Researcher: A proline flanked by methionines and acidic residues marks this site on a nuclear transport factor 2 family protein from Propionibacteriales.

The target sequence is: MEAAVNKQAAINGYAAFSAMDPEAAMKDISDSILWVVGGNNLLTGEYVGKQAVGDLWMKIVEKGFKTTPREFIAEGDKVVVLCDTELDGELGQTADVLSYDAEGKLVRFDTFGDEAVLDRVFPI

The starting minibinder, 85 residues long, is: SPPRSRDRSPAELFEEAVEGLGREALEELVAAIPPDDDEAFDAAFKEFQKRLLSTGRFSWLDLAVVADDLRAEFERLWEERKAAA

Modelled complex:
């Protein structure tokens, strides 16, 4: 959808996730969501659909995952979110790339910068 | 191991949350809300959702699917306790 609309959806989604508000966190996510986890760890792979994404969220929250967005940069169908993170007590930073469809639903999520921490916290 | 969350219907999810695993938390949290304090209600409801998540038996999607029904039940019990006081 419009970049400004996509940006607001991203802002709302991160706030809802941080507040542990499942309804609000899932509101703007597509049924066809593709959530991509990089690295070489137990979570590495593709998560298709809201059920798989919700299951992933449970696993990272169980390890103390927190993310604080510092900046939202929207252009076209994408929003880039620069985040300060915590996982298993370790502080880090990510760049998350969110792709939205014409209905304003999140259809793809990629995160960068967290691979080493994920590899350590979820070792094969 | 527990049944996978995606195999439960919305009605089954609701029942497990309010009559099963979440019942104790529901009763405790509602009892602690002062009458006519909407901010305390919202905070207590969010805490209820957090507790359901922490059981490991409800995914984020599970709770998103039943959120409106859970909130309505939470409010119904809060109104009942105010009327009984």
């Amino acid at each position: 959808m419009e970049a400004a609309v996509n940006k607001q959806a991203a802002i709302n989604g991160y706030a809802a996730f941080s507040a542990m508000d499942p309804e609000a966190a899932m509101k703007d996510i597509s049924d066809s969501i593709l959530w991509v986890v990089g690295g070489n760890n137990l979570l590495t792979g593709e998560y298709v659909g809201k059920q798989a994404v919700g299951d992933l969220w449970m696993k990272i929250v169980e390890k103390g995952f927190k993310t604080t967005p510092r900046e939202f940069i929207a252009e076209g169908d994408k929003v880039v979110v620069l985040c300060d993170t915590e996982l298993d007590g370790e502080l880090g930073q990510t760049a998350d790339v969110l792709s939205y469809d014409a209905e304003g639903k999140l259809v793809r999520f990629d995160t960068f910068g967290d691979e080493a921490v994920l590899d350590r916290v979820f070792p094969i | 191991s527990p049944p996978r969350s995606r195999d439960r219907s919305p009605a089954e999810l609701f029942e497990e949350a309010v009559e099963g695993l979440g019942r104790e938390a529901l009763e405790e949290l509602v009892a602690a809300i002062p009458p006519d304090d909407d901010e305390a209600f919202d905070a207590a409801f969010k805490e209820f959702q957090k507790r359901l998540l922490s059981t490991g038996r409800f995914s984020w999607l599970d709770l998103a699917v039943v959120a409106d029904d859970l909130r309505a039940e939470f409010e119904r019990l809060w109104e009942e306790r105010k009327a009984a006081a």

How do they meet?

Modeller: Every structure and outcome here is computed, and none has been confirmed by experiment. The binder uses helices 3 and 4. Its Gln49, Trp60, Leu63 and Ala64 surround the target's Pro22, while its Lys50 and Leu53 lie against target Met20 and its Arg71 pairs with target Glu23.

Researcher: The starting design is our parent until a mutant beats it. Binder Lys50 touches target Met20, and binder Ala64 meets target Pro22 and Met26. How does K50M+A64Y change affinity?

Modeller: It probably lowers it sharply, as predicted, and no reliable bound arrangement emerges. Tyrosine may be too bulky for the alanine's place, though the two mutations aren't separated.

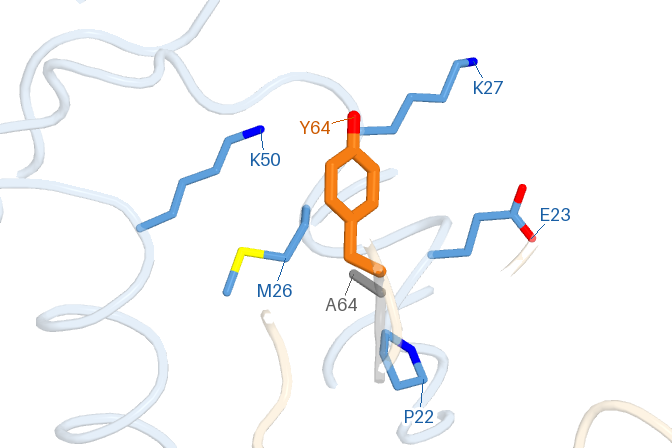
A64Y near target Pro22, Glu23 and Met26, with the old side chain gray, the new one orange and target residues blue. These views use one predicted model apiece and draw its polar contacts as dashes; the discussion ignores those that don't recur across predictions.

Researcher: Binder Trp60 contacts target Phe17, Met20, Pro22, Ala25, Gly54 and Trp57, and binder Ala67 touches target Glu23. Is complex formation favoured by W60F+A67G?

Modeller: It is strongly disfavoured in the prediction, which cannot place the binder with confidence. A smaller ring offers less surface to bury, and glycine tends to loosen a helix, so either could contribute.

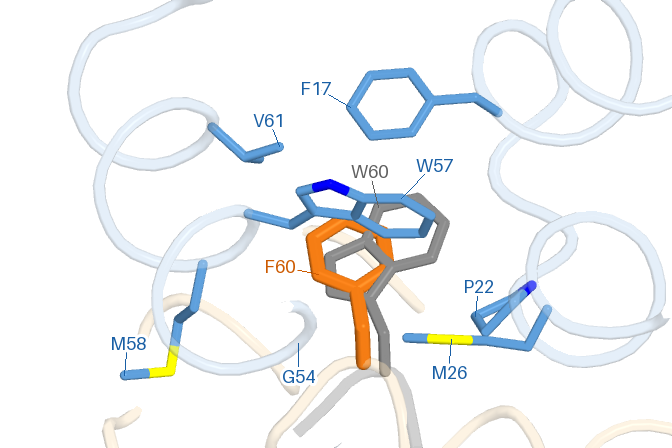
W60F among target Phe17, Pro22, Trp57 and Met58.

Researcher: On helix 4, Asp62 grazes target Gln51, and Asp68 sits near the similarly charged target Glu23. What's the verdict on D62Y+D68N?

Modeller: Unfavourable, with much weaker predicted binding and no dependable docking. Removing a repulsion sounds helpful, and the parent's contacts don't explain the loss.

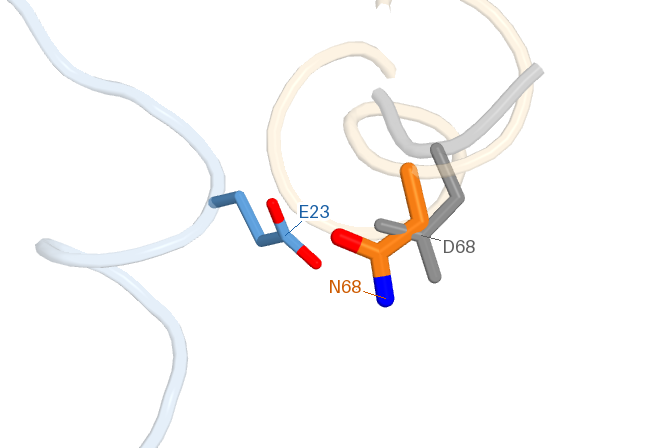
D68N beside target Glu23, with the mutant laid onto the parent's pose.

Researcher: What happens if we go with D62L alone, replacing that aspartate at the edge of target Gln51?

Modeller: Predicted binding improves, and this becomes the parent. Leu62 makes no lasting contact with the target, and binder Ser59 loses its hydrogen bond to target Gln51. The gain may be indirect, since leucine suits a helix better than aspartate does.

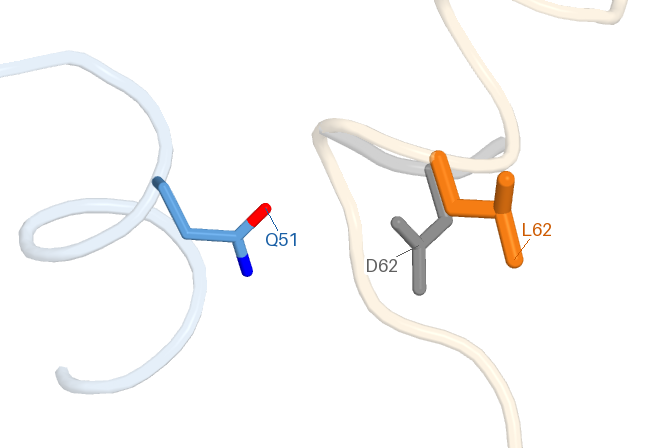
D62L beside target Gln51.

Researcher: Binder Leu53 now touches target Met20 and Pro22, and binder Ala64 still meets target Pro22 and Met26. How does L53I+A64G change affinity?

Modeller: It is predicted to fall steeply, leaving the binder's placement uncertain. Glycine removes a methyl group from the interface, and isoleucine branches closer to the backbone. Either might disturb the fit around the proline.

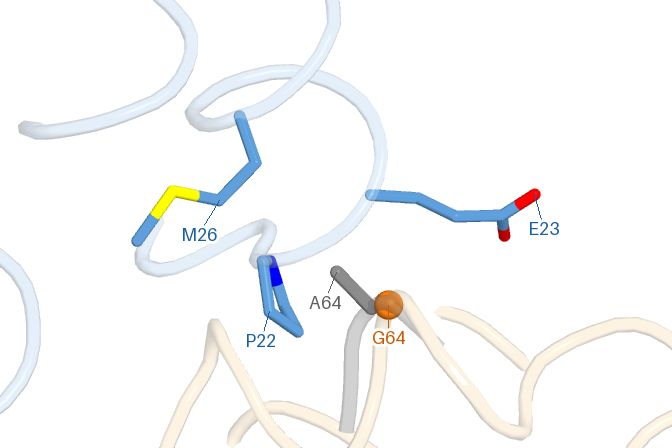
A64G near target Pro22, Glu23 and Met26, with the mutant laid onto the parent's pose.

Researcher: Binder Trp60 still spans the nonpolar patch from target Phe17 to Trp57. Is complex formation favoured by W60F alone?

Modeller: It is computed to be strongly disfavoured. Phe60 keeps target Met20, Pro22, Ala25 and Trp57 and picks up Met58, but loses Phe17 and Gly54. In this parent, the smaller ring apparently cannot cover the patch as well.

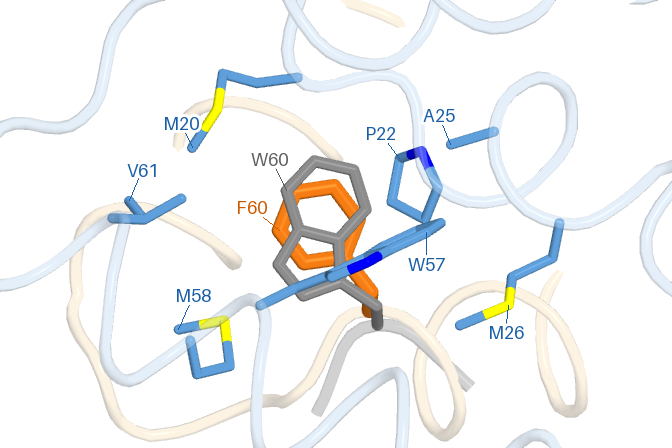
W60F among target Met20, Pro22, Ala25, Trp57 and Met58.

Researcher: Binder Leu61 rests against the target's Lys50 and Gln51, while Arg81, far along helix 4, has no regular target partner. What's the verdict on L61Y+R81Y?

Modeller: Favourable, with stronger predicted binding, so both join D62L in the parent. Tyr61 keeps the same neighbours, Tyr81 stays off the target, and binder Trp60 trades target Gly54 for Met58. A ring with a polar tip may suit the long lysine and glutamine side chains, but neither mutation is tested alone.

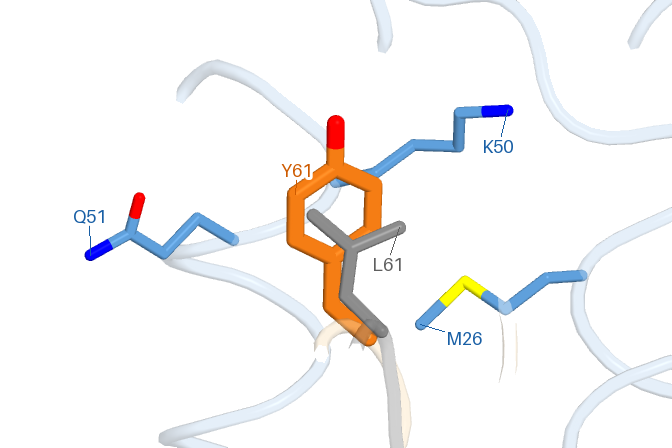
L61Y beside target Met26, Lys50 and Gln51.

Researcher: On helix 3, Ala44 makes no consistent target contact and Lys50 leans on target Met20. What happens with A44G+K50R?

Modeller: Modelled binding is roughly unchanged, so the parent stays. Gly44 remains clear of the target, and Arg50 still touches the methionine, presumably because either long side chain offers a nonpolar stem.

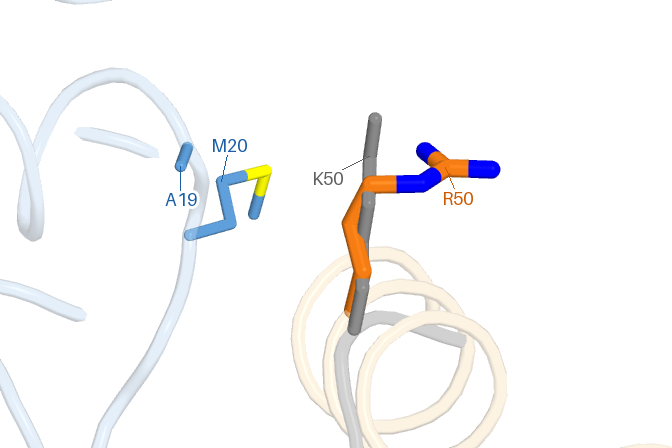
K50R beside target Ala19 and Met20.

Researcher: Binder Lys50 touches target Met20, and binder Trp60 now meets target Phe17, Met20, Pro22, Ala25, Trp57 and Met58. How does K50R+W60F change affinity?

Modeller: The prediction leaves it about the same. Arg50 keeps its partner, and Phe60 holds all the tryptophan's partners while adding target Asp21 and Met26. Binder Leu53 reaches target Met58 and binder Ser59 reaches target Gly54, while binder Ala64 leaves the proline. Small adjustments seem to accommodate the ring here.

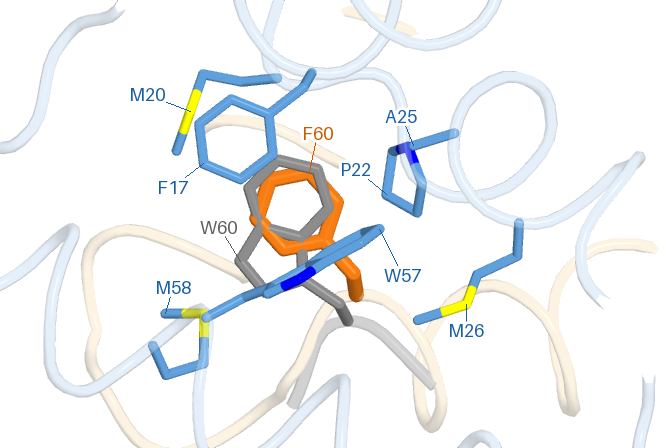
W60F among target Phe17, Met20, Pro22, Met26 and Trp57.

Researcher: Binder Gln49 touches target Pro22 and hydrogen-bonds to target Glu23, next to binder Lys50 on target Met20. Is complex formation favoured by Q49M+K50R?

Modeller: It is neither favoured nor disfavoured in the prediction. Met49 keeps the proline contact without the hydrogen bond, Arg50 only brushes target Ala19 and Met20, and binder Ala64 leaves the proline. That hydrogen bond looks dispensable.

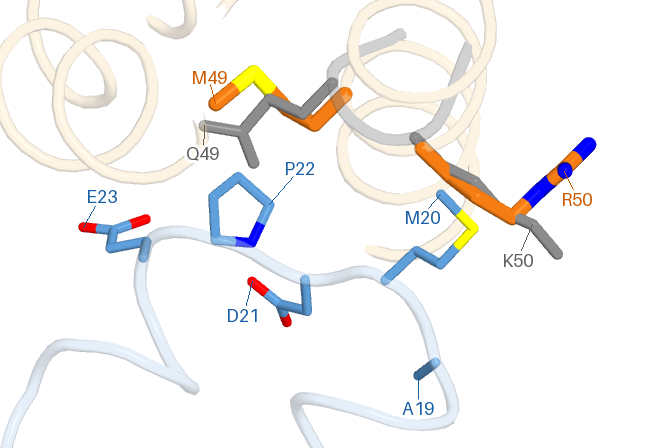
Q49M+K50R along target Ala19 through Glu23.

Researcher: Glu19, on binder helix 1, lies outside the interface, while Trp60 fills the nonpolar patch. What's the verdict on E19T+W60F?

Modeller: Indifferent, with no real change in computed binding. Thr19 stays outside, and Phe60 keeps the tryptophan's partners and adds target Asp21. Binder Leu53 and Ser59 again reach target Met58 and Gly54 respectively, perhaps offsetting the smaller ring and binder Ala64's lost proline contact.

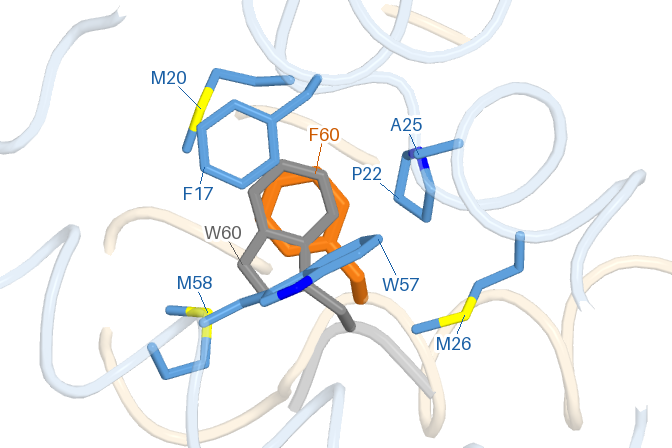
W60F among target Phe17, Met20, Pro22, Trp57 and Met58.

Researcher: Leu63, on binder helix 4, sits against target Pro22. What happens with L63Y?

Modeller: Predicted binding gets much weaker. Tyr63 still touches the proline, but binder Gln49 and Arg71 lose their bonds to target Glu23. Binder Trp60 trades target Met58 for Val61, and binder Ser59 gains a hydrogen bond to target Asp55. The larger ring probably nudges the surfaces out of register.

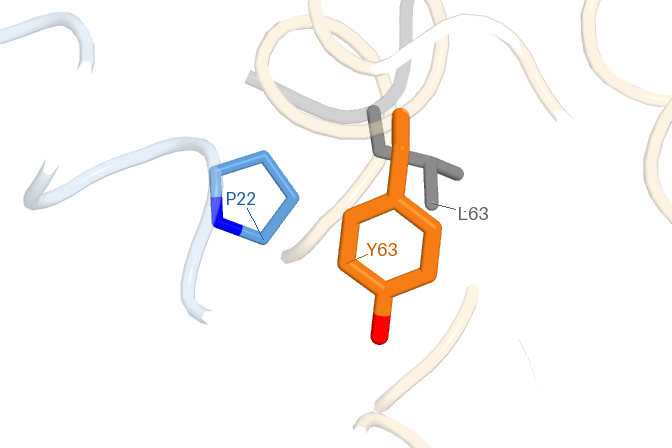
L63Y beside target Pro22.

Researcher: Binder Ala67 lies against target Glu23. How does A67R change affinity?

Modeller: It is expected to lower it. Arg67 forms a salt bridge with that glutamate, binder Ala64 touches it too, and binder Ser59 bonds to target Asp55. However, binder Arg71 and Gln49 lose their bonds to the glutamate, and binder Lys46 loses its salt bridge to target Asp21. The new pairing seems to displace more than it adds.

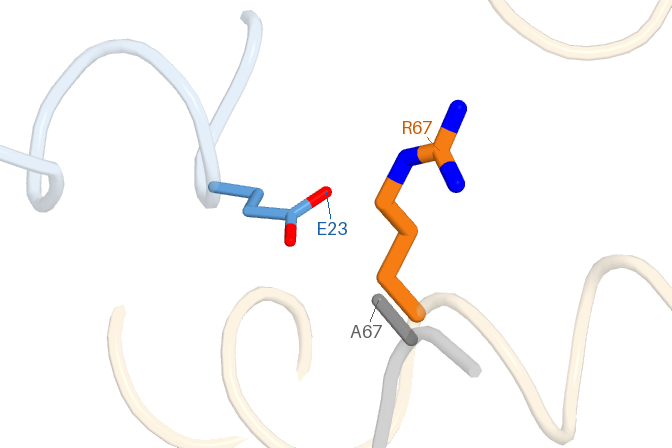
A67R beside target Glu23.

Researcher: With binder Trp60 seated among target Phe17, Pro22, Trp57 and their neighbours, is complex formation favoured by W60F alone in the current parent?

Modeller: Formation is predicted to be essentially unaffected. Phe60 keeps the same partners, binder Leu53 gains target Met58, and binder Ala64 loses the proline. The same mutation is costly before L61Y+R81Y, so that pair appears to make it tolerable, possibly by letting the smaller ring reach target Phe17. The parent keeps tryptophan.

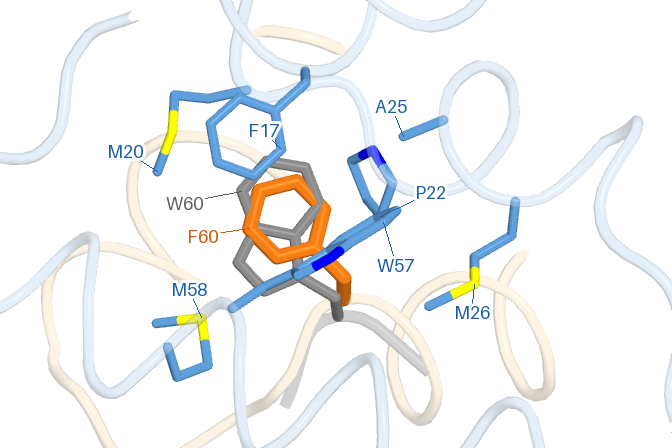
W60F among target Phe17, Pro22, Ala25, Trp57 and Met58.

Researcher: On helix 3, Lys46 forms a salt bridge with target Asp21, and Leu53 covers target Met20 and Pro22. What's the verdict on K46R+L53Y?

Modeller: Unfavourable, with far weaker modelled binding. Arg46 preserves the bridge, while Tyr53 keeps target Met20 but leaves Pro22 for Met58 and Val61. Binder Trp60 loses target Met58, and binder Gln49 loses its hydrogen bond. Tyrosine may intrude on the tryptophan's space, although K46R could share the blame.

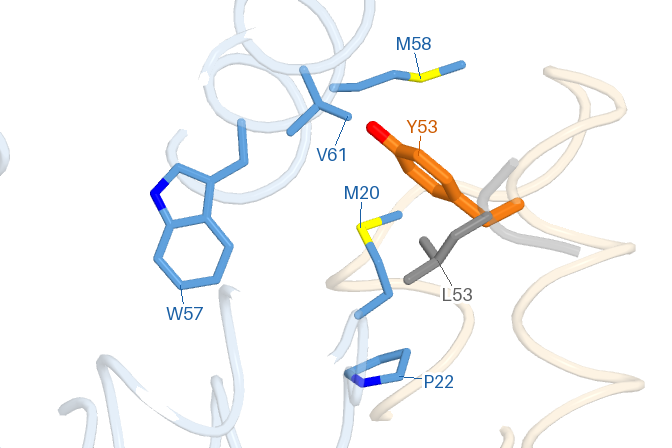
L53Y among target Met20, Pro22, Met58 and Val61.

Researcher: Ser54, on binder helix 3, only skims target Met20. What happens with S54L?

Modeller: Very little, according to the prediction. Leu54 makes fuller contact with the methionine, but extra packing there seems to add little, and the parent stays.

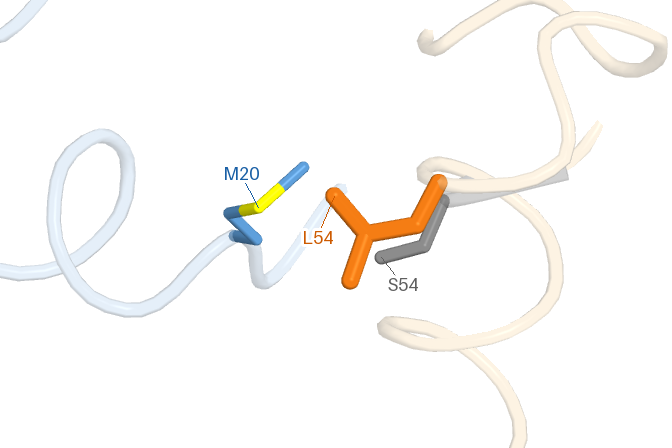
S54L beside target Met20.

Researcher: Binder Arg71 makes the salt bridge to target Glu23. How does R71E change affinity?

Modeller: Predicted affinity drops. Glu71 has no stable target partner, binder Gln49 loses its hydrogen bond, and binder Trp60 loses target Met58, though binder Ser59 bonds to target Asp55. Reversing the charge likely turns attraction into repulsion.

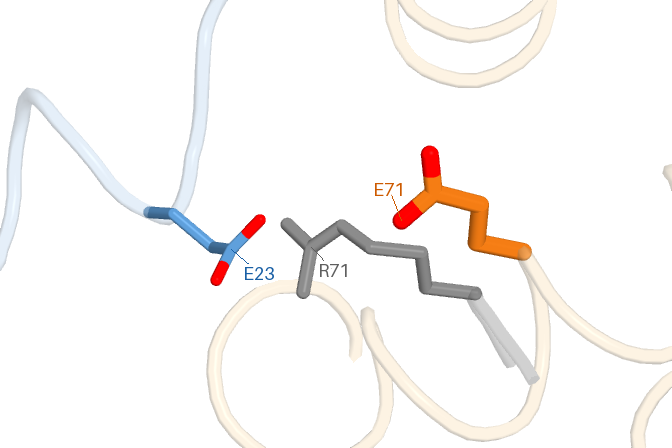
R71E near target Glu23.

Researcher: Binder Ser54 grazes target Met20, and binder Tyr61 lies along the target's Lys50 and Gln51. Is complex formation favoured by S54D+Y61F?

Modeller: It is heavily disfavoured in the prediction, and the binder shifts. Asp54 sits off the target, and Phe61 moves to target Trp57, Met58 and Val61. Binder Phe45 meets target Glu23, and binder Val65 meets target Met26 and Lys50. Meanwhile binder Lys50 and Leu53 leave target Met20, and binder Gln49 loses its hydrogen bond. The cause could be a charge beside the methionine, the missing hydroxyl, or both.

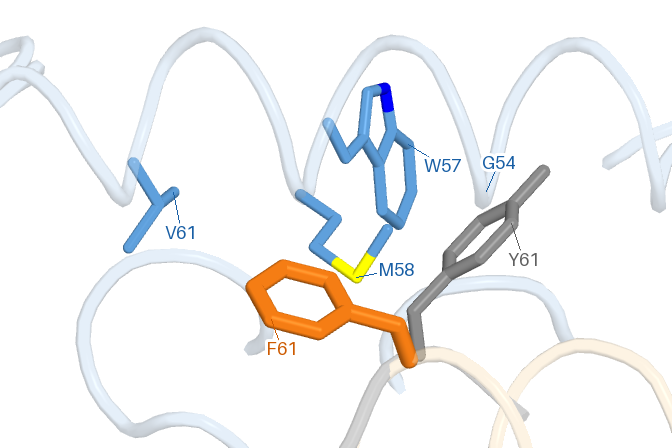
Y61F near target Gly54, Trp57, Met58 and Val61, with the parent laid onto the new pose.

Researcher: Binder Gln49 contacts target Pro22 and bonds to target Glu23. What's the verdict on Q49M alone?

Modeller: Indifferent, with no real change in predicted binding. Met49 cannot make that hydrogen bond and only brushes the proline, which suggests the glutamine contributes little.

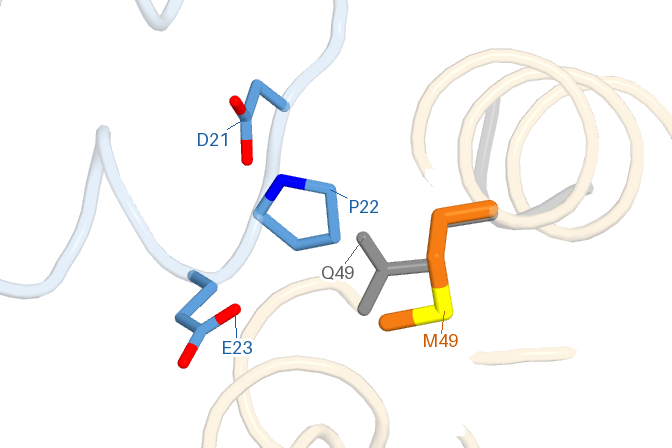
Q49M beside target Asp21, Pro22 and Glu23.

Researcher: Which design comes out best overall?

Modeller: The parent carrying L61Y+D62L+R81Y, which has a confidently modelled interface and is predicted to bind far better than the start.

Its sequence is: SPPRSRDRSPAELFEEAVEGLGREALEELVAAIPPDDDEAFDAAFKEFQKRLLSTGRFSWYLLAVVADDLRAEFERLWEEYKAAA

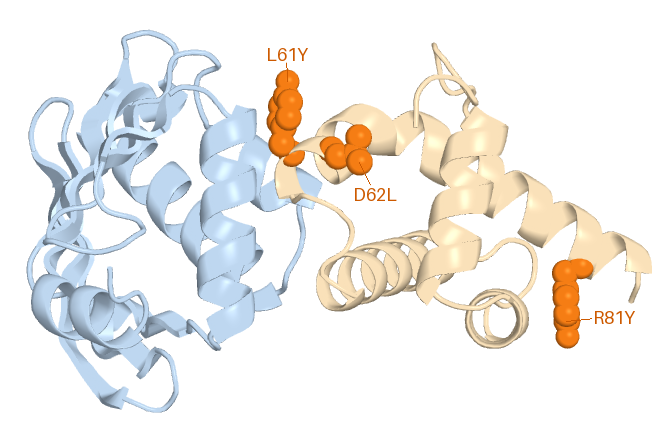
The whole final complex, with the target pale blue, the binder pale orange and side chains that differ from the start as orange spheres.

Researcher: What does this target want from a binder?

Modeller: The predictions favour an aromatic ring at binder position 60, set among target Phe17, Met20, Pro22, Ala25, Trp57 and Met58. Tryptophan is the safer choice, since phenylalanine matches it only with Tyr61 and Tyr81 present. They also favour that tyrosine pair, with Tyr61 against the target's Lys50 and Gln51, and leucine over aspartate at binder position 62.

Around the target's proline, keep binder Leu53, Leu63 and a small Ala64. Tyrosine at 63 is costly by itself, while the evidence against changing 53 and 64, putting glycine in helix 4, or using Asp54 or Phe61 comes from double mutants.

For the target's acidic Asp21 and Glu23, the predictions favour keeping the positive charges of binder Lys46 and Arg71. Avoid an acid at 71 or a competing arginine at 67. Binder positions 49, 50 and 54 accept methionine, arginine and leucine respectively, with no predicted gain.